The target was the protein-export chaperone SecB from Lactiplantibacillus plantarum.

Target sequence: MEHTNGPVIKFQGYRIKKIKYNLYTPDDFNTKISDEGTEKLSFSISLSDDHKVGQVEMKTGFSNESNFQIGEVSVIGQFNINPSVTEREQIKMYLSQNGAAMLYPYVRVITSMITALDKGNVSILKTVNFTEFSE

Starting nanobody, numbered sequentially rather than by an antibody scheme: QVQLQESGGGLVQAGGSLRLSCAVSGITSPPEAMYWYRQAPGKQRELVAIIFIDGVSSYADSAKGRFTISRDNTKNTVYLQMDNLKPEDTAVYYCNAYHRGRNYWGQGTQVTVSS

Predicted starting complex, target first:
Amino acid sequence: MEHTNGPVIKFQGYRIKKIKYNLYTPDDFNTKISDEGTEKLSFSISLSDDHKVGQVEMKTGFSNESNFQIGEVSVIGQFNINPSVTEREQIKMYLSQNGAAMLYPYVRVITSMITALDKGNVSILKTVNFTEFSE
Amino acid sequence: QVQLQESGGGLVQAGGSLRLSCAVSGITSPPEAMYWYRQAPGKQRELVAIIFIDGVSSYADSAKGRFTISRDNTKNTVYLQMDNLKPEDTAVYYCNAYHRGRNYWGQGTQVTVSS
């Protein structure tokens, strides 16, 4: 039917597995970046025993240097496997190629949103003394 | 229409270096991801490195620390700098591009590392 002509994998969605986002003093930040850097992007593939469902887990670190913050995110994408494709190594190749390429934009947006939530500039309204105008 | 052309392979002594290139033609925007794979005789094709459109990259364990993937989006070209080459790196190296929901393969370039 149409599944024999359809894509090998279909993206079903993602789940955030982990968010880590910490503020440091400037000295501690500089030391951590110099000594450890941030976690480099990596991903891993898993496939269900019946070959119907595959997963791509993508993990990466990032930093917000202007605000002395370091973060890490791990995201899991879930994919349905076209039943017409049965060879395990071929499925894993599609997950590492198409799966990683489909999941990466979400990881990129998630890291951007985390840093955007914490701009470092806060507008605080001045305290107004209302007691002078009341009874 | 989309075509990938690898170049830069050849014969090199162990400890040497090579720089592979892969130019993508027939597209109007940079590929979302580009890959290097390799296949040694009698072995299955394996991922060496991936690079996304924004330059973020990831490497197989066998390539970490020795190989560097990079891309030039103005030329739609991906590169693989291979340093400290070992006989085990002997393989046909294939370029792959993920573009608009499809994968495209090059024909491969031979890398041979002699002891």

All structures and effects reported here come from computed predictions of how the chains meet, not from measurements.

The first variant made the replacement R102S in CDR3 of the binder, where Arg102 had no consistent contact with the target. Predicted binding was essentially unchanged, and the starting design remained the running best. Serine found no partner either, which suggested that the long, positively charged side chain had contributed little.

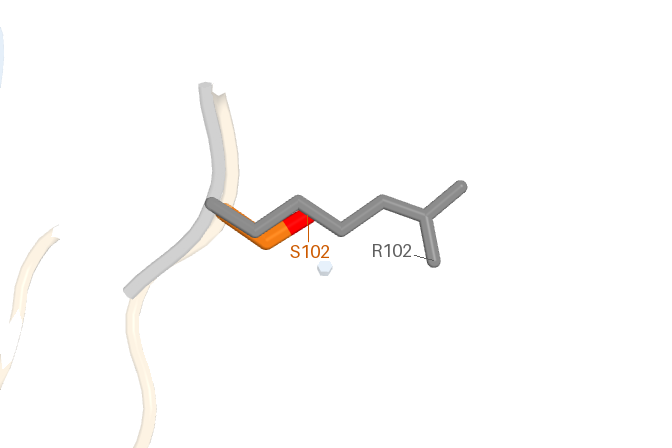
R102S is shown with the old side chain in gray and the new one in orange; target residues, blue in these close-ups, are too distant to be drawn here. Each close-up shows one of several predicted models, with close polar atoms joined by dashes; only those that persist from model to model count as bonds in the text.

Y35R changed a CDR1 tyrosine that lay against the target's helical Gln97 and hydrogen-bonded to its backbone. The result was a large predicted loss, and the variant was set aside. The complex could not be modelled with confidence, so no new contacts could be read. A flexible, charged side chain may have been hard to accommodate against this uncharged stretch of helix.

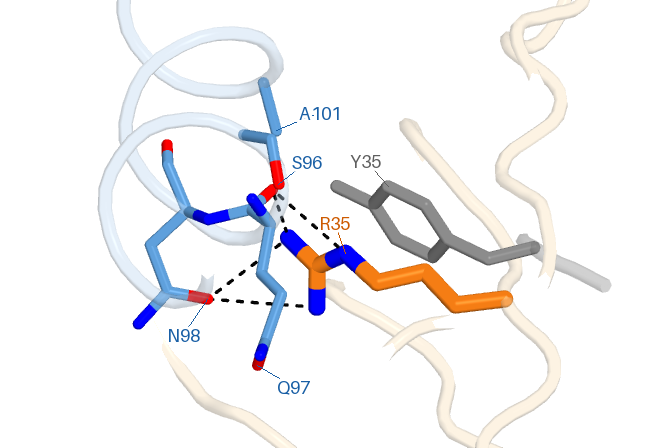
Y35R is shown with target residues Ser96, Gln97, Asn98 and Ala101.

Y35T addressed the same tyrosine and its contact with the target's Gln97. This replacement was predicted to improve binding and became the running best. Thr35 only grazed Gln97, but the binder's Tyr37 gained a hydrogen bond to the target's Ser96, and the binder's Ser58 came to rest against the target's Phe43. In this sequence context, the smaller side chain may have let neighboring residues settle more favorably.

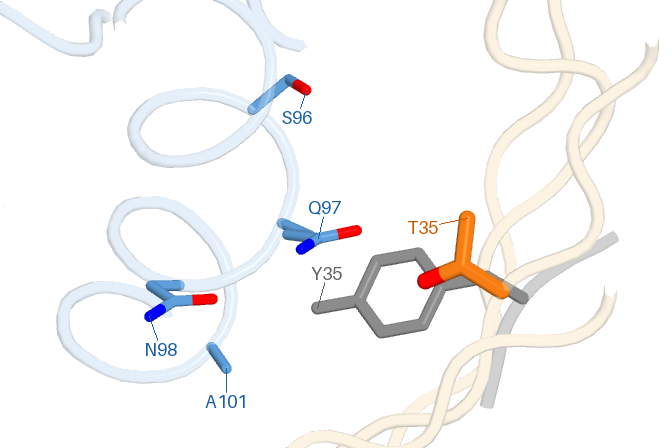
Y35T is shown with target residues Ser96, Gln97, Asn98 and Ala101.

The next variant combined S57K in CDR2 with N96T in CDR3. The binder's Ser57 had only brushed the target's Leu41, and its Asn96 had been similarly marginal to the target's Gln97. Together the replacements made no appreciable difference to predicted binding, and neither was kept. Lys57 stayed at the fringe of Leu41, while Thr96 lay against Gln97 and hydrogen-bonded to it. Either the added bond was worth little or the two replacements offset each other.

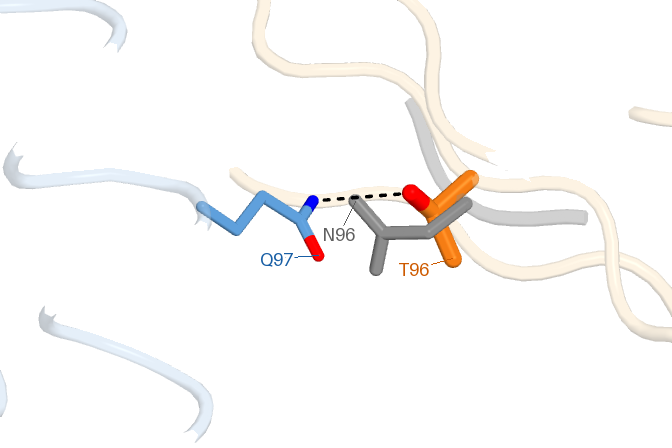
N96T is shown with the target's Gln97.

S57A and S58A were made together in CDR2. Ser57 was in slight contact with the target's Leu41, whereas Ser58 hydrogen-bonded to the Leu41 backbone and sat against both Leu41 and Phe43. The pair gave a predicted gain and joined Y35T in the running best. Ala57 remained peripheral. Ala58 gave up the hydrogen bond but retained the contacts with Leu41 and Phe43, and the binder's Phe52 picked up contact with Leu41. A small nonpolar side chain plausibly suited this greasy patch better than a hydroxyl, although the gain could not be assigned to either alanine alone.

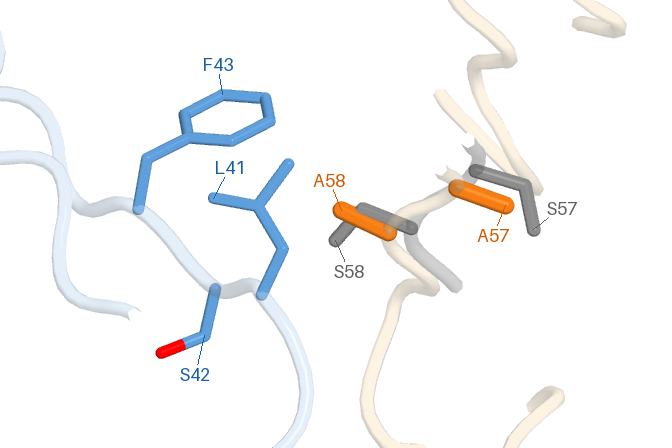
S58A and S57A are shown with target residues Leu41, Ser42 and Phe43.

I50Y replaced a CDR2 isoleucine that rested on the target's Phe43. It was predicted to impair binding, so Ile50 stayed. Tyr50 still met Phe43, reached the target's Gln97 and Ala100, and hydrogen-bonded to the backbone of Gln97 and Ala101. The binder's Arg45 also gained contact with the target's Met93, but its Phe52 lost contact with Ala101. The bulky ring may have disturbed the fit of its neighbors, at a cost that the added contacts did not repay.

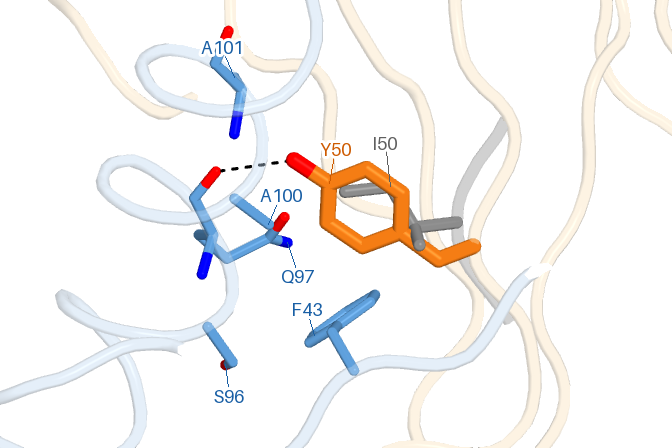
I50Y is shown with target residues Phe43, Ser96, Gln97, Ala100 and Ala101.

T35Y and A58S restored two starting residues while leaving Ala57 in place. In the running best, Thr35 skimmed the target's Gln97 and Ala58 lay against Leu41 and Phe43. A large predicted loss followed, and both reversions were dropped. Tyr35 and Ser58 recovered their hydrogen bonds to the backbone of Gln97 and Leu41, respectively. However, the binder's Phe52 came away from the target's Ala101, and its Trp105 from the target's Met93. The surrounding nonpolar contacts may have mattered more than those bonds, though the variant did not separate the two replacements.

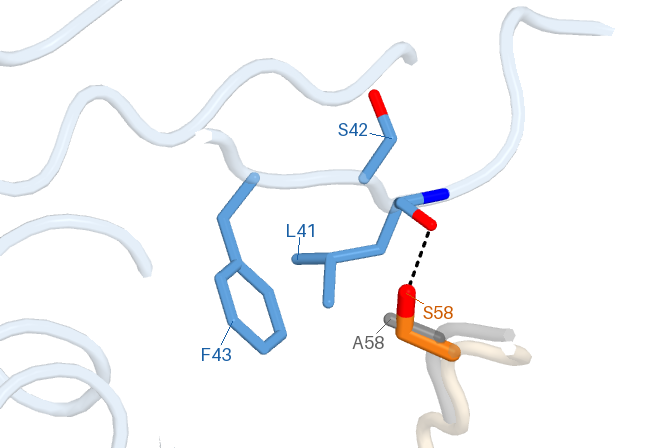
A58S is shown with target residues Leu41, Ser42 and Phe43.

F52E altered the CDR2 phenylalanine that nestled among the target's Leu41, Ala100, Ala101 and Tyr104. It was predicted to impair binding severely and was not carried forward. No reliable binding arrangement emerged. Glutamate would have removed the aromatic surface and put a charge in a largely hydrophobic site, where shedding its water would probably be costly.

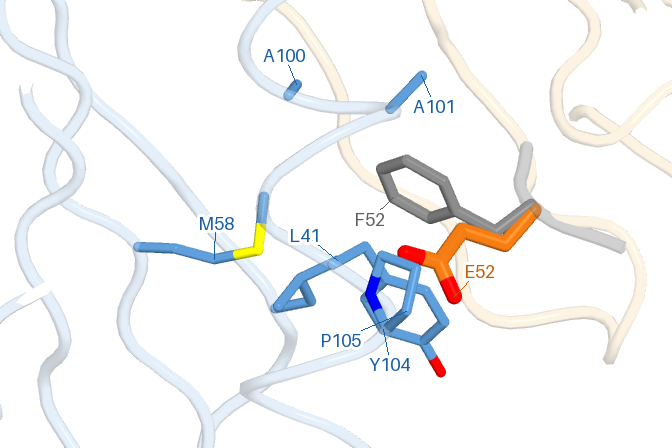
F52E, laid onto the earlier design's pose, is shown with target residues Leu41, Met58, Ala100, Ala101, Tyr104 and Pro105.

I50F returned to the isoleucine that contacted the target's Phe43. This variant showed a large predicted loss, leaving the running best as it was. Its placement on the target was too uncertain for contacts to be assigned. Since both aromatic replacements fared worse than isoleucine, the space probably favored a more compact side chain. Tyrosine's hydrogen bonds might explain why it had been the less damaging ring.

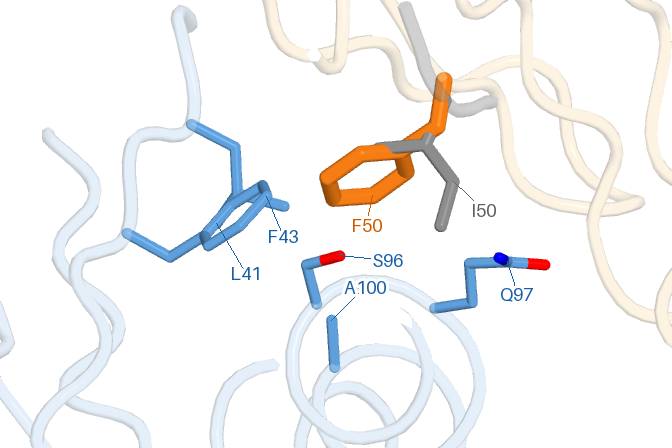
I50F is shown with target residues Leu41, Phe43, Ser96, Gln97 and Ala100.

N96S shortened the CDR3 asparagine that made only glancing contact with the target's Gln97. It produced a predicted gain and was added to the running best. The binder's new Ser96 hydrogen-bonded to Gln97, as Thr35 now did, while the binder's Ile50 and Tyr98 closed against the same glutamine. The binder's Tyr37 lost its own hydrogen bond to Gln97. Threonine at position 96 had also bonded to Gln97, without a gain when paired with S57K, so the bond alone was an incomplete explanation. The smaller serine may have left room for several binder residues to gather around the glutamine.

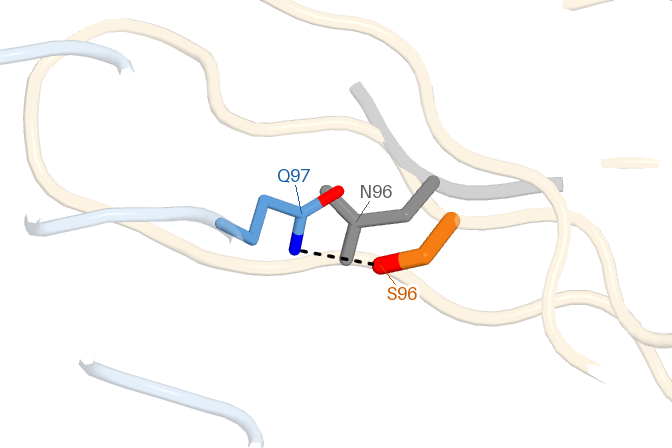
N96S is shown with the target's Gln97.

Y98W changed the CDR3 tyrosine that spanned the target's Gln97, Asn98, Ala101 and Met102. The outcome was a large predicted loss, and tyrosine was retained. Trp98 touched the same target residues, so the contacts did not explain the result. A poorer fit of the larger ring system against the helix was one possibility.

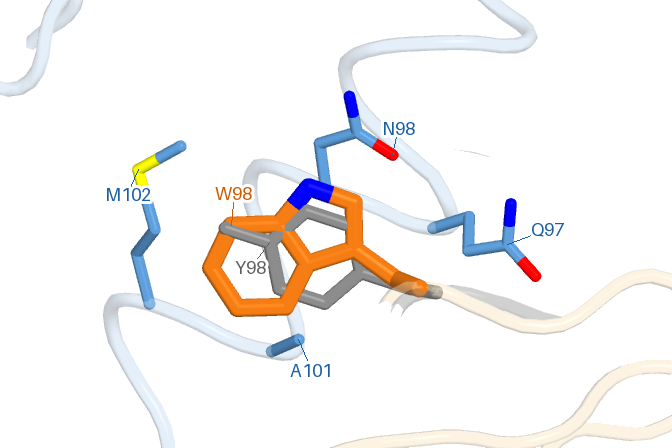
Y98W is shown with target residues Gln97, Asn98, Ala101 and Met102.

F52Y added a hydroxyl to the binder ring lodged among the target's Leu41, Ala100, Ala101 and Tyr104. The replacement was predicted to impair binding sharply and was discarded. The prediction gave no dependable pose. Taken with F52E, this suggested that the site tolerated polar groups poorly, and it may also have lacked room for the extra oxygen.

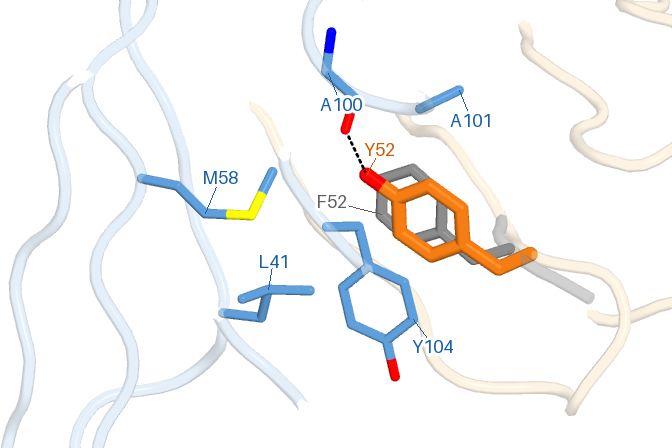
F52Y is shown with target residues Leu41, Met58, Ala100, Ala101 and Tyr104.

F52Y was then paired with D54E, also in CDR2. Phe52 occupied the hydrophobic site just described, while Asp54 lay against the target's Tyr104 and Arg108, forming a hydrogen bond with the former and a salt bridge with the latter. This combination gave a large predicted loss and was not adopted. Again the binder could not be placed with confidence. Because F52Y had done the same by itself, the variant showed only that the longer acid did not rescue it.

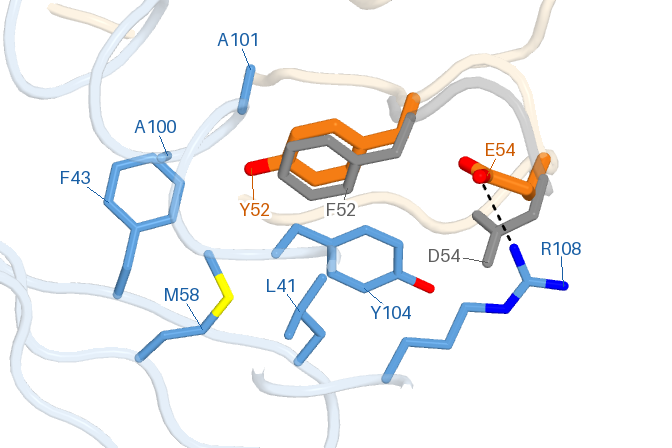
F52Y and D54E are shown with target residues Leu41, Phe43, Met58, Ala100, Ala101, Tyr104 and Arg108.

Y98Q exchanged the binder tyrosine lying across the target's Gln97, Asn98, Ala101 and Met102 for an amide side chain. It was predicted to impair binding, and the running best stood. The binder's Gln98 still touched the target's Gln97 and Asn98 but no longer reached Ala101 or Met102. Thr35 also lost its hydrogen bond to the target's Gln97, and Ile50 slipped away from that residue. Tyrosine seemed to offer a suitable size and shape, covering nonpolar surface that glutamine missed without the bulk of tryptophan.

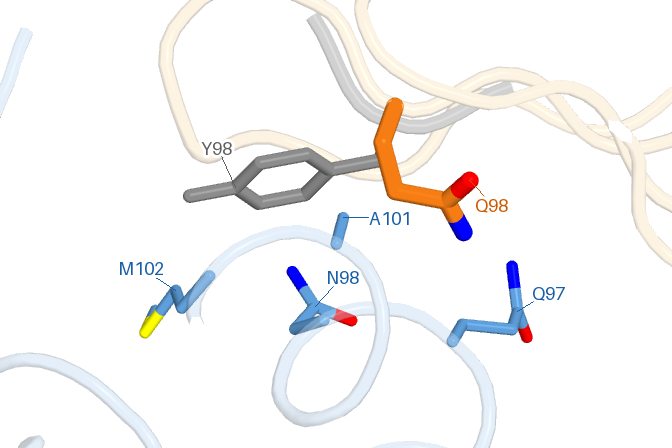
Y98Q is shown with target residues Gln97, Asn98, Ala101 and Met102.

R102G removed the side chain of the binder's Arg102, which still had no lasting contact with the target. Predicted binding stayed about level, and arginine was left in place. Glycine made no steady contact either. As with serine, the likely reason was that this CDR3 position lay outside the binding surface.

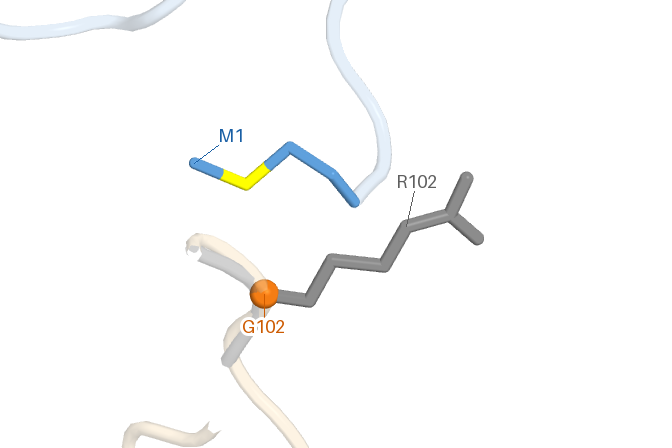
R102G is shown with the target's Met1.

T35Y was tried on its own in the running best, where Thr35 now lay against the target's Gln97 and hydrogen-bonded to it. There was no clear change in predicted binding, so threonine stayed. Tyr35 lay against Gln97 and bonded to its backbone, the binder's Phe52 gained contact with the target's Met58, and the binder's Asn103 gained a hydrogen bond to Gln97. In exchange, the binder's Tyr37 lost hydrogen bonds to the target's Ser96 and Met93 backbone, and Ile50 lost contact with Gln97. These changes appeared to balance. Threonine's earlier advantage therefore seemed to depend on the surrounding residues, and the large loss with T35Y and A58S could not simply be blamed on tyrosine.

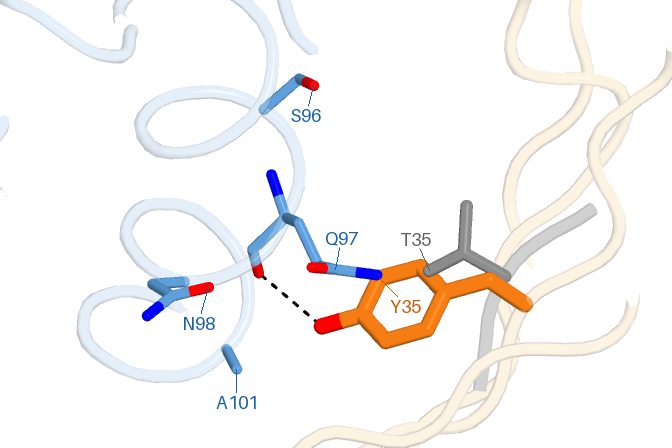
T35Y is shown with target residues Ser96, Gln97, Asn98 and Ala101.

The best design overall carried Y35T, S57A, S58A and N96S. It showed a large predicted gain over the starting nanobody, and its interface was modelled with confidence.

Final sequence: QVQLQESGGGLVQAGGSLRLSCAVSGITSPPEAMTWYRQAPGKQRELVAIIFIDGVAAYADSAKGRFTISRDNTKNTVYLQMDNLKPEDTAVYYCSAYHRGRNYWGQGTQVTVSS

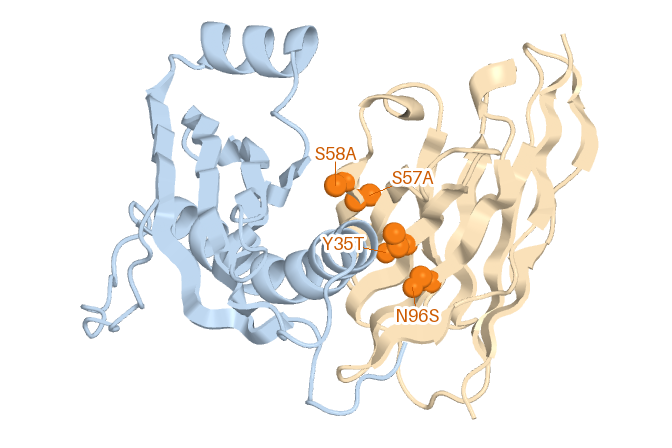
The whole final complex is shown with the target in pale blue, the binder in pale orange and the side chains that differ from the start as orange spheres.

Overall, the predictions favored close nonpolar contact with the target's Leu41, Phe43, Ala100, Ala101 and Tyr104. On the binder, this meant phenylalanine at 52, isoleucine at 50 and alanine at 58, the last introduced together with Ala57. Around the target's Gln97 they favored small hydroxyl side chains, serine at binder position 96 and threonine at 35, although tyrosine did about as well at 35 in the final background. Tyrosine at binder position 98 was preferred for covering the helix from Gln97 to Met102.

Other binder contacts were present in the final model but never tested individually. Asp54 paired with the target's Tyr104 and Arg108, Val56 met Leu41 and Tyr104, and Asn103 met Tyr94 and Asn98. The framework residues Tyr37, Gln44, Arg45, Leu47 and Trp105 lay along the target's Glu89, Met93 and Ser96.

Binder position 102 was indifferent to the replacements tried. The predictions disfavored arginine at 35, aromatic rings at 50, a charge or hydroxyl at 52, and tryptophan or glutamine at 98. They appeared to reward side chains that fitted alongside their neighbors more than those that simply added hydrogen bonds.